# A Nanobody Against the Weissella ceti Bacteriocin Immunity Protein

Target, the bacteriocin immunity protein from Weissella ceti: MKTEDVLTLIQESALGLDTKQYPNLAQIFITFYAEKDKNIQGALARLNYALGQYQWDNQFKGPDFISKIRLSIKQVQNVRHGVGMSAAMLPIWFGH

Starting design, a nanobody: QVQLVESGGGSAQPGGSLRLSCAVSGSDRLPVYMGWFRQAPGKQRELVARIDPFSGKTNYADSVKGRFTISRDNGWNTVYLQSNSLKPEDSAVYYCNVGIPKGPRSETEDYWGQGTQVTVSS

Backbone model:
């Protein structure tokens, strides 16, 4: 999975978000877009952290895309060090 | 219901400045574009400035480049037009516009404010 694929997933998730029901998630996405052009890897790491805090604060309730985004970010950042991707984390995105 | 409320219009001297604001409320989705149009008497409505809130990329009418700056707040709930070096030909009713998708993969619907008058004295 490439960084561009993660960005596509993030944007599709943001465009589908009900911002009245999930105003805090909307702000998390908005903050990511304010940062991504300056330092994309830093912005992805902070997005992952913010989504993780959201899950913890909300007893892991919320839109399904949260876990998908977090797994995708971890996969992209782990590939830089030669660490293989977890098979449990990638079934849809590597479905060959 | 999506509502757009403009403010900050009024009278200015040539060379002066005005800051237009448009507050967007009632939407349940993020906008995919935000912008300003204007219409002078007897003329068609024309684009002044547009911003893509996701990328921050902007587009300006040639007649305002270098003088007008579009921006948005940190929550994408307000779009601004900083209008500097105003000229009498800038006199018009200014309308804010936002595009909001009807669904995740669906067409974008345009929403319009009721307009705010800008008058630059000669």
């Amino acid at each position: 999975m490439k960084t561009e694929d993660v960005l596509t997933l993030i944007q599709e998730s943001a465009l589908g978000l009900d911002t009245k029901q999930y105003p805090n998630l909307a702000q998390i996405f908005i903050t990511f877009y304010a940062e991504k052009d300056k330092n994309i890897q830093g912005a992805l790491a902070r997005l992952n952290y913010a989504l993780g805090q959201y899950q913890w604060d909300n007893q892991f309730k919320g839109p399904d895309f949260i876990s998908k985004i977090r797994l995708s970010i971890k996969q992209v950042q782990n590939v830089r060090h030669g660490v293989g991707m977890s098979a449990a984390m990638l079934p849809i995105w590597f479905g060959h | 219901q999506v509502q757009l409320v403009e403010s900050g219009g009024g009278s200015a001297q040539p060379g002066g400045s005005l800051r237009l604001s448009c507050a967007v409320s009632g939407s349940d989705r993020l906008p995919v574009y935000m912008g300003w149009f204007r219409q002078a008497p007897g003329k068609q409505r024309e684009l002044v400035a547009r911003i893509d809130p996701f990328s921050g990329k902007t587009n300006y009418a040639d007649s305002v480049k270098g003088r007008f700056t579009i921006s948005r707040d940190n929550g994408w709930n307000t779009v601004y037009l900083q209008s500097n070096s105003l000229k009498p030909e800038d006199s018009a009713v200014y309308y804010c516009n936002v595009g909001i998708p009807k669904g995740p993969r669906s067409e974008t619907e345009d929403y319009w404010g009721q307009g705010t008058q800008v008058t630059v004295s000669s």

Structures and verdicts on binding alike are computed here; nothing has been measured at the bench. Residues are numbered sequentially along each chain shown, not by an antibody scheme.

## Step 1: Ser55→Asn

The first baseline is the starting design. Ser55 sits in CDR2, where it makes only slight contact with the target's Asp37. The swap to Asn keeps the position polar and uncharged but makes the side chain larger.

The Ser55→Asn variant's engagement with the target likely fades, and by a large margin. The model settles on no reliable pose, so there are no new contacts to read. The slight contact at Ser55 doesn't explain so big a loss. The starting design stays the baseline.

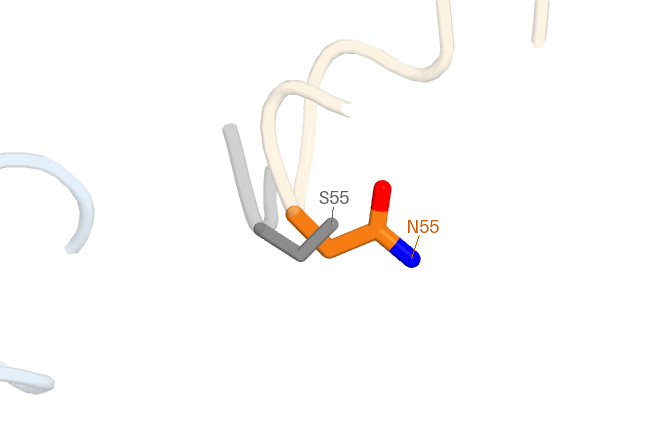
Close-up of Ser55→Asn, with the old side chain in gray and the new one in orange; no target residue (these would be blue) is close enough to be drawn. These views use one predicted model apiece and draw its polar contacts as dashes; the text follows the consensus of the predictions, so the two can differ.

## Step 2: Asp28→Gly

Asp28 is in CDR1. Its backbone hydrogen-bonds with the backbone of the target's Thr19, and its side chain packs against Lys20, but its negative charge also lies close to the target's Asp18. Gly removes the side chain altogether.

In this model, Asp28→Gly appears to leave the binder better at binding the target. The backbone pairing with Thr19 survives, with a further hydrogen bond from the backbone of Gly28 to that residue, while the Lys20 contact goes. A likely reason is relief of the repulsion between two negative charges. Gly28 is carried forward in the new baseline.

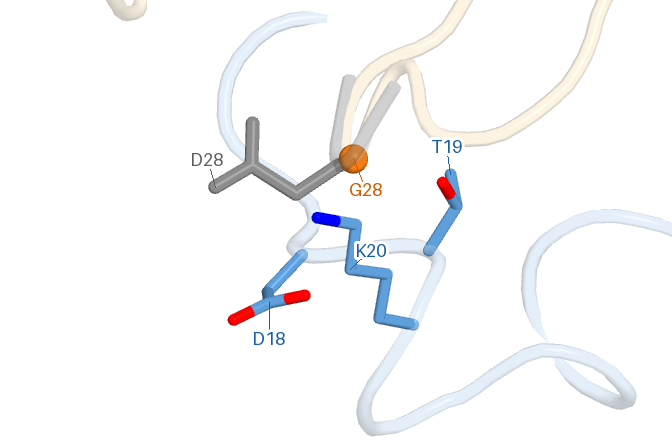
Close-up of Asp28→Gly, with the target's Asp18, Thr19 and Lys20.

## Step 3: Arg105→Ser

Arg105, in CDR3, forms a salt bridge with the target's Glu12. Ser is short and uncharged, so it can't replace that ionic contact.

The Arg105→Ser variant shows poorer binding in the prediction. Ser105 has no lasting contact with the target, and the lost salt bridge is the plausible cause in this baseline. The swap is dropped and Arg105 stays.

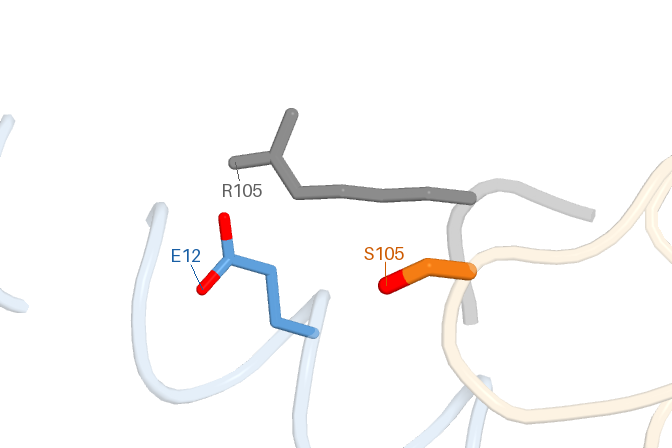
Close-up of Arg105→Ser, with the target's Glu12.

## Step 4: Pro104→Arg

Next door in CDR3, Pro104 packs against the target's Gly16. The swap exchanges a compact, nonpolar residue for a long, positively charged one, with the target's acidic Glu12 in the neighborhood.

In the model, the sequence containing Pro104→Arg bound the target with unchanged tightness, or nearly so. Arg104 gives up the Gly16 contact and finds no stable partner of its own. The Pro contact may therefore have been worth little here, and the new charge seems to go unused. The baseline keeps Pro104.

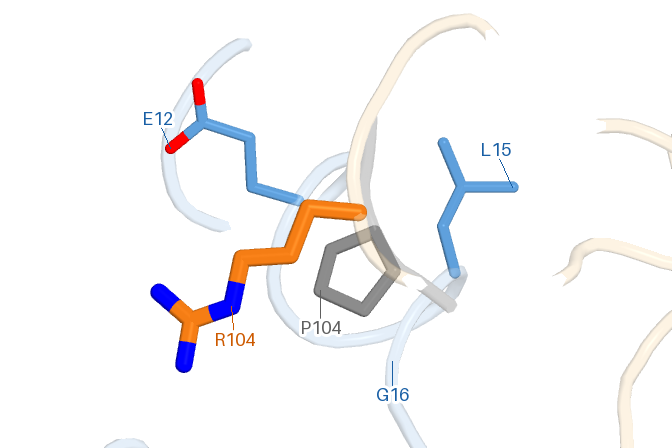
Close-up of Pro104→Arg, with the target's Glu12, Leu15 and Gly16.

## Step 5: Arg29→Ala

Arg29 is in CDR1, beside the Gly28 of the baseline. Its side chain hydrogen-bonds to the backbone of the target's Leu15 and Gly16, and its own backbone hydrogen-bonds to Thr19. Ala cuts the side chain back to a small nonpolar stub.

The predicted affinity of the Arg29→Ala variant, set against the running best, comes out far behind. No trustworthy pose emerges. Ala has no side-chain group that can hydrogen-bond, so losing the links to Leu15 and Gly16 probably contributes. Arg29 stays in the baseline.

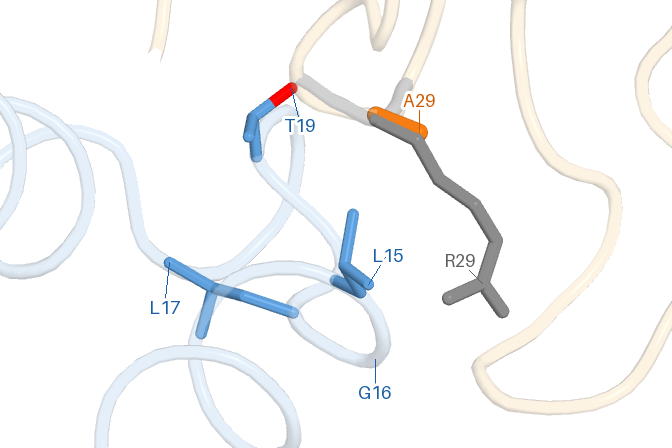
Close-up of Arg29→Ala, with the target's Leu15, Gly16, Leu17 and Thr19.

## Step 6: Phe54→Val

Phe54, in CDR2, packs against the target's Gln11, Leu15 and Tyr33. Val is also nonpolar, but it is smaller and has no aromatic ring.

Modeling suggests that, upon Phe54→Val, the binder loses much of its affinity for the target. The prediction can't place the variant with any assurance. The likely shortfall is bulk: Val has less surface to offer the three residues that Phe54 covers. The swap is dropped.

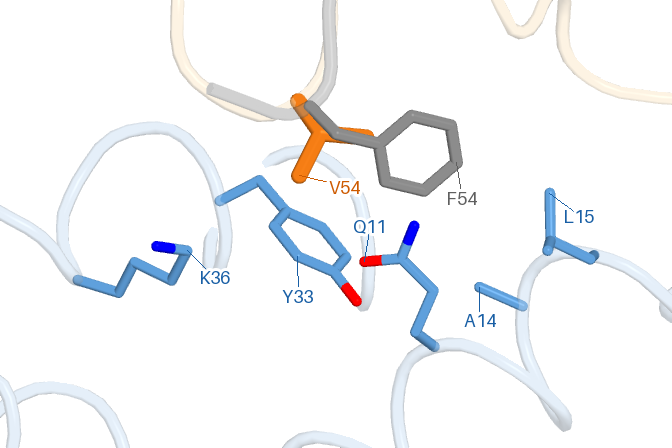
Close-up of Phe54→Val, the variant laid onto the earlier design's pose, with the target's Gln11, Ala14, Leu15, Tyr33 and Lys36.

## Step 7: Pro53→Asn

Pro53 precedes Phe54 in CDR2 and has no lasting contact with the target. Asn brings a polar side chain and a more flexible backbone than Pro allows.

The Pro53→Asn variant's engagement with the target likely intensifies. Asn53 itself only grazes the target's Tyr33. The clearer changes lie elsewhere: Phe54 now also packs on Ala14, Pro101 on Leu15 and Pro104 on Glu12, while Gly26 loses its backbone hydrogen bond to Lys20. The benefit may thus be indirect, through a small resettling of the loops. Asn53 joins Gly28 in the baseline.

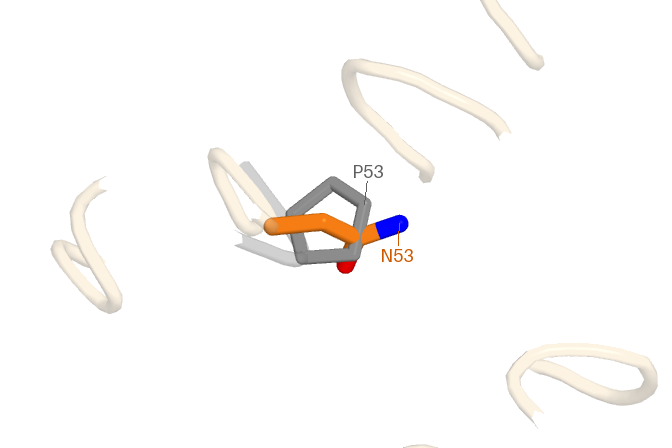
Close-up of Pro53→Asn; no target residue is close enough to be drawn.

## Step 8: Arg105→Ser

The swap from Step 3 returns, now against the baseline with Asn53. Arg105 still forms its salt bridge with the target's Glu12 and also packs against it.

In this model, Arg105→Ser appears to leave the binder about as good at binding the target as before. Ser105 makes slight contact with Leu15, and Pro104 loses its packing on Gly16. The salt bridge disappears without a clear cost this time, perhaps because Pro104 now packs on Glu12 too. The value of Arg105 seems to depend on its surroundings. The baseline doesn't change.

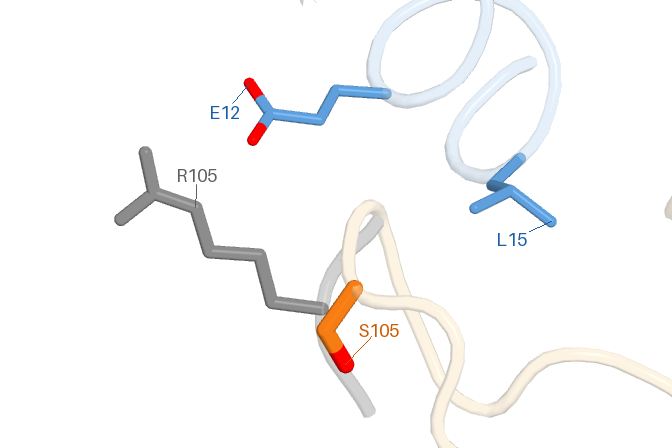
Close-up of Arg105→Ser in the later baseline, with the target's Glu12 and Leu15.

## Step 9: Ser55→Asn/Pro104→Arg/Arg105→Ser/Thr108→Ser

Four swaps arrive together, three of them seen before. In the baseline, Ser55 lightly touches the target's Lys36 and Asp37, Pro104 packs on Glu12 and Gly16, and Arg105 packs on Glu12 and forms a salt bridge with it. Thr108, also in CDR3, has no lasting contact. The two CDR3 swaps at 104 and 105 in effect move the Arg one position along.

The variant with all four swaps shows better binding in the prediction. Arg104 packs on Glu12, Ser105 lightly touches Leu15, Asn55 keeps only a slight contact with Asp37, and Ser108 touches nothing steadily. Elsewhere, the Arg29 side chain hydrogen-bonds to the backbone of Leu15, and Leu30 packs on Ala14. Keeping a positive charge beside Glu12 may help, but the gain can't be assigned to any one swap. All four enter the baseline.

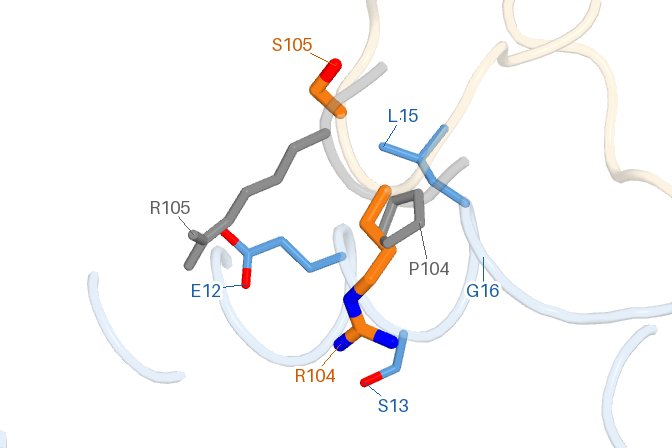
Close-up of Pro104→Arg/Arg105→Ser from the four-swap variant, with the target's Glu12, Ser13, Leu15 and Gly16.

## Step 10: Asn53→Thr

Asn53 makes only slight contact with the target's Tyr33. Thr is likewise polar and uncharged, but its side chain is branched and carries a methyl group.

In the model, the sequence containing Asn53→Thr bound the target far more loosely. Thr53 has no lasting contact, yet so faint a touch can't account for a loss of this size, and the contacts offer no other explanation. Asn53 stays.

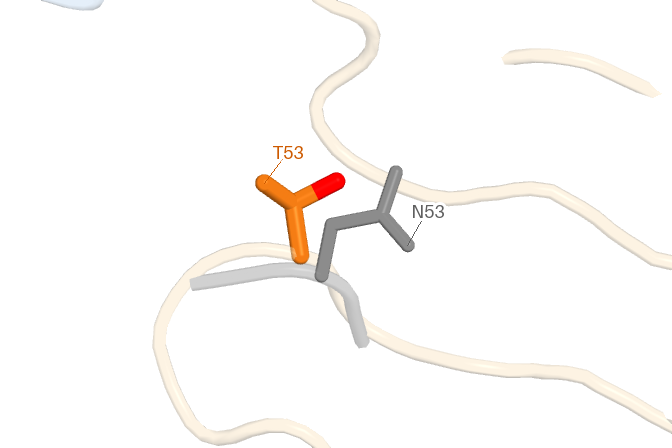
Close-up of Asn53→Thr; no target residue is close enough to be drawn.

## Step 11: Gly28→Thr/Arg29→Ser/Pro101→Tyr/Arg104→Lys

This set covers CDR1 and CDR3. Gly28 hydrogen-bonds through its backbone with Thr19 of the target. Arg29 reaches the backbone of Leu15 with its side chain, packs on Gly16 and uses its own backbone to bond Thr19. Pro101 packs on Leu15, and Arg104 on Glu12.

The predicted affinity of the four-swap variant, set against the running best, comes out far behind. Thr28 keeps the backbone bonds and adds packing on Lys20, and Tyr101 still packs on Leu15. Ser29, however, only brushes Leu17 and Thr19, Lys104 has no stable contact, and Leu30 loses Ala14. The shorter Ser probably can't do the work of Arg29, though no single swap can be blamed on this evidence. None is kept.

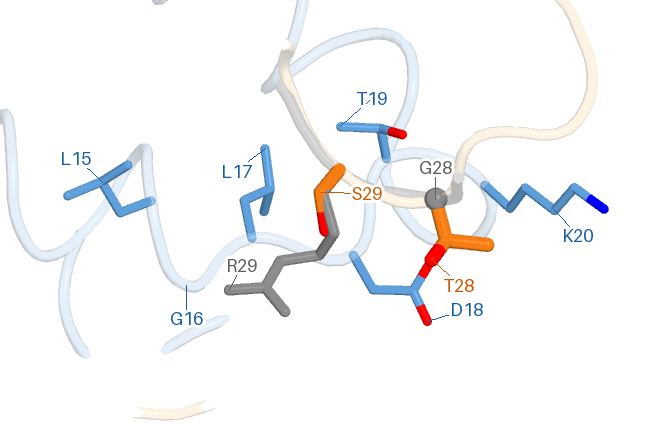
Close-up of Gly28→Thr/Arg29→Ser from the four-swap variant, with the target's Leu15, Gly16, Leu17, Asp18, Thr19 and Lys20.

## Step 12: Leu30→Met

Leu30, at the end of this CDR1 stretch, packs on the target's Ala14, Thr19 and Ile30. Met is also nonpolar and of similar size, but unbranched and more flexible.

Modeling suggests that, upon Leu30→Met, the binder loses much of its affinity for the target. It yields no dependable pose. Since both residues are hydrophobic, greasiness alone isn't enough; the shape of Leu may matter, though the contacts can't confirm it. Leu30 remains.

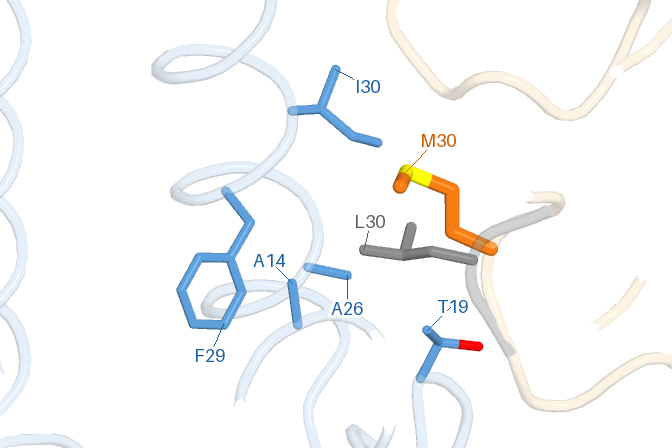
Close-up of Leu30→Met, the variant laid onto the earlier design's pose, with the target's Ala14, Thr19, Ala26, Phe29 and Ile30.

## Step 13: Ser106→Leu

Ser106, in CDR3, lightly touches the target's Gln11 and Leu15. Leu replaces its small polar side chain with a larger, nonpolar one.

The Ser106→Leu variant's engagement with the target likely intensifies. Leu106 now packs firmly on Leu15. A nonpolar side chain set against another nonpolar one is a plausible source of the gain. Leu106 is carried forward.

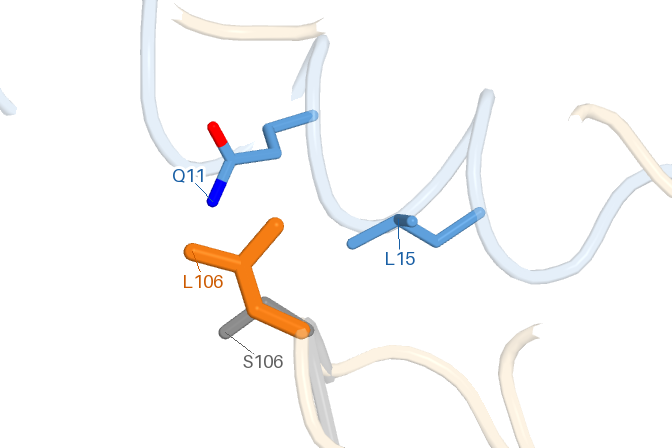
Close-up of Ser106→Leu, with the target's Gln11 and Leu15.

## Step 14: Ser105→Asn

Ser105, beside the new Leu106, makes slight contact with the target's Leu15. Asn is larger but still polar and uncharged.

In this model, Ser105→Asn appears to leave the binder about level with the baseline at binding the target. Asn105 touches Leu15 just as lightly, while Arg29 loses its packing on Gly16. One uncharged polar residue seems to serve much like another here. The baseline keeps Ser105.

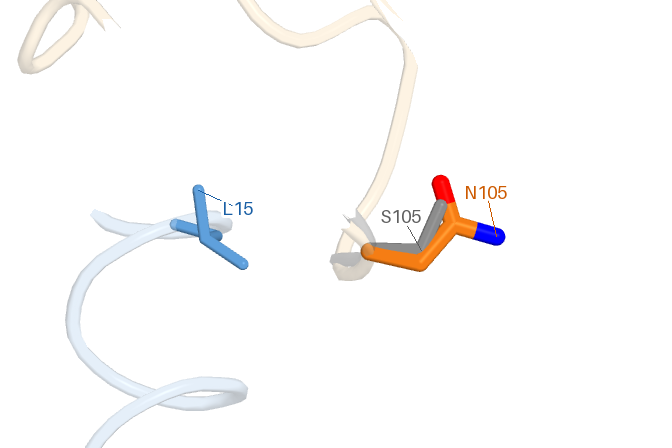
Close-up of Ser105→Asn, with the target's Leu15.

## Step 15: Pro101→Ile

Pro101 packs on the target's Leu15 from CDR3. Ile is nonpolar too, but bulkier, and it lacks the ring that makes Pro rigid.

The Pro101→Ile variant shows much poorer binding in the prediction, again without a pose worth trusting. Ile is hydrophobic enough for Leu15, so lost polarity match isn't the answer; the rigidity of Pro may matter, but the contacts don't settle it. Pro101 stays.

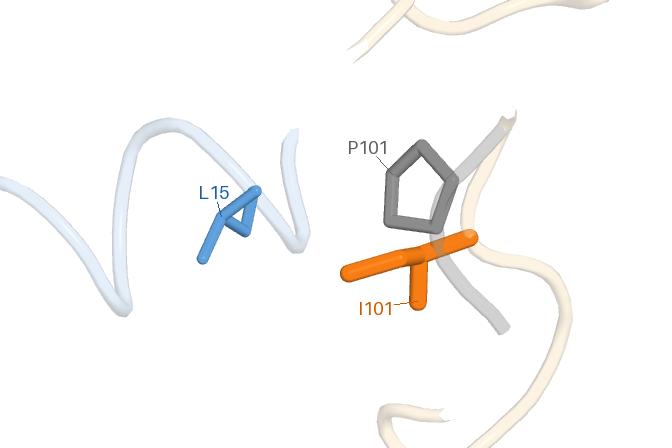
Close-up of Pro101→Ile, the variant laid onto the earlier design's pose, with the target's Leu15.

## Step 16: Arg29→Thr

Arg29 comes up once more. Its side chain bonds to the backbone of the target's Leu15 and packs on Gly16, and its backbone bonds to Thr19. Thr can still hydrogen-bond, but it is much shorter and uncharged.

In the model, the sequence containing Arg29→Thr bound the target far more loosely, and no pose can be relied on. A polar group alone appears insufficient; the length of Arg, its charge or both are probably needed. Arg29 stays.

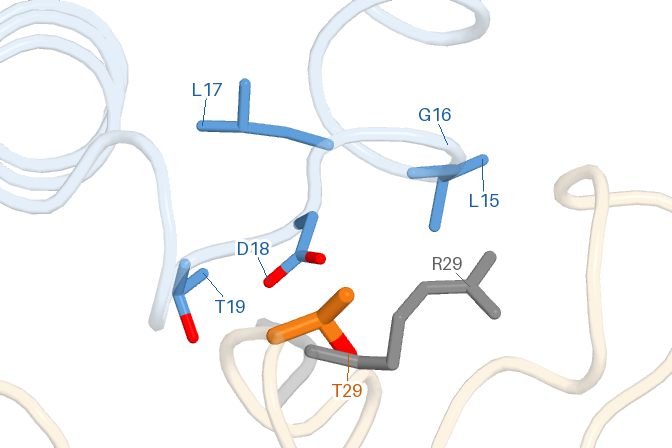
Close-up of Arg29→Thr, the variant laid onto the earlier design's pose, with the target's Leu15, Gly16, Leu17, Asp18 and Thr19.

## The Final Design

The overall best is the baseline set at Step 13, with Gly28, Asn53, Asn55, Arg104, Ser105, Leu106 and Ser108. It is predicted to bind far better than the starting design.

Final design: QVQLVESGGGSAQPGGSLRLSCAVSGSGRLPVYMGWFRQAPGKQRELVARIDNFNGKTNYADSVKGRFTISRDNGWNTVYLQSNSLKPEDSAVYYCNVGIPKGRSLESEDYWGQGTQVTVSS

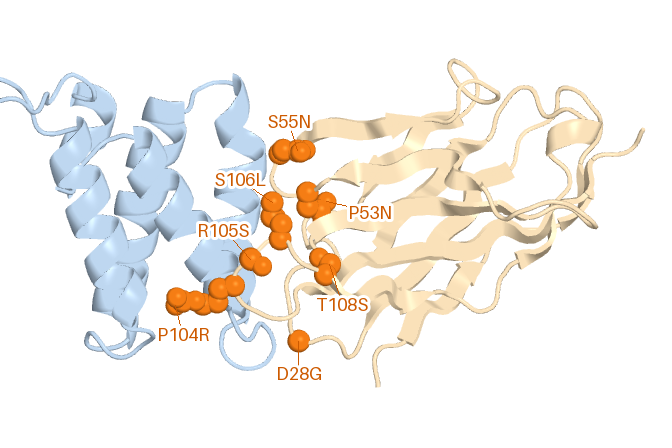
The whole final complex, with the target in pale blue, the binder in pale orange and the side chains that differ from the start as orange spheres.

## What This Target Wants from a Binder

The predictions favor a binder that covers the nonpolar patch around the target's Ala14, Leu15, Ile30 and Tyr33 while respecting the acidic residues at its edge. Phe54 and Leu30 carry much of that contact, and neither tolerates its tested replacement, even though both replacements are nonpolar. Trp76, in the framework, packs on Ile30 and Tyr33, and the backbone of Asn74 hydrogen-bonds to Gln27; neither was varied, so their importance is presumed.

In CDR1, the predictions favor Arg at 29, where Ala and Thr each fail alone and Ser fails in company. At 28, they favor avoiding a negative charge near Asp18. Gly works well there, while Thr was tried only alongside other swaps.

In CDR3, Leu at 106 adds useful nonpolar contact with Leu15. Pro101 suits the same target residue; Ile does badly in its place, and Tyr remains unresolved. A positive charge near Glu12 looks helpful but depends on context: Arg105 matters in one baseline and hardly in another, and Arg104 earns its place only as part of a group. With Arg at 104, position 105 accepts Ser or Asn equally.

CDR2 calls for caution. Asn is favored over both Pro and Thr at 53, for reasons the contacts don't show. Asn55 is harmful alone in the starting design yet present in the final one, so a swap that fails in one setting may merit another look in a later one.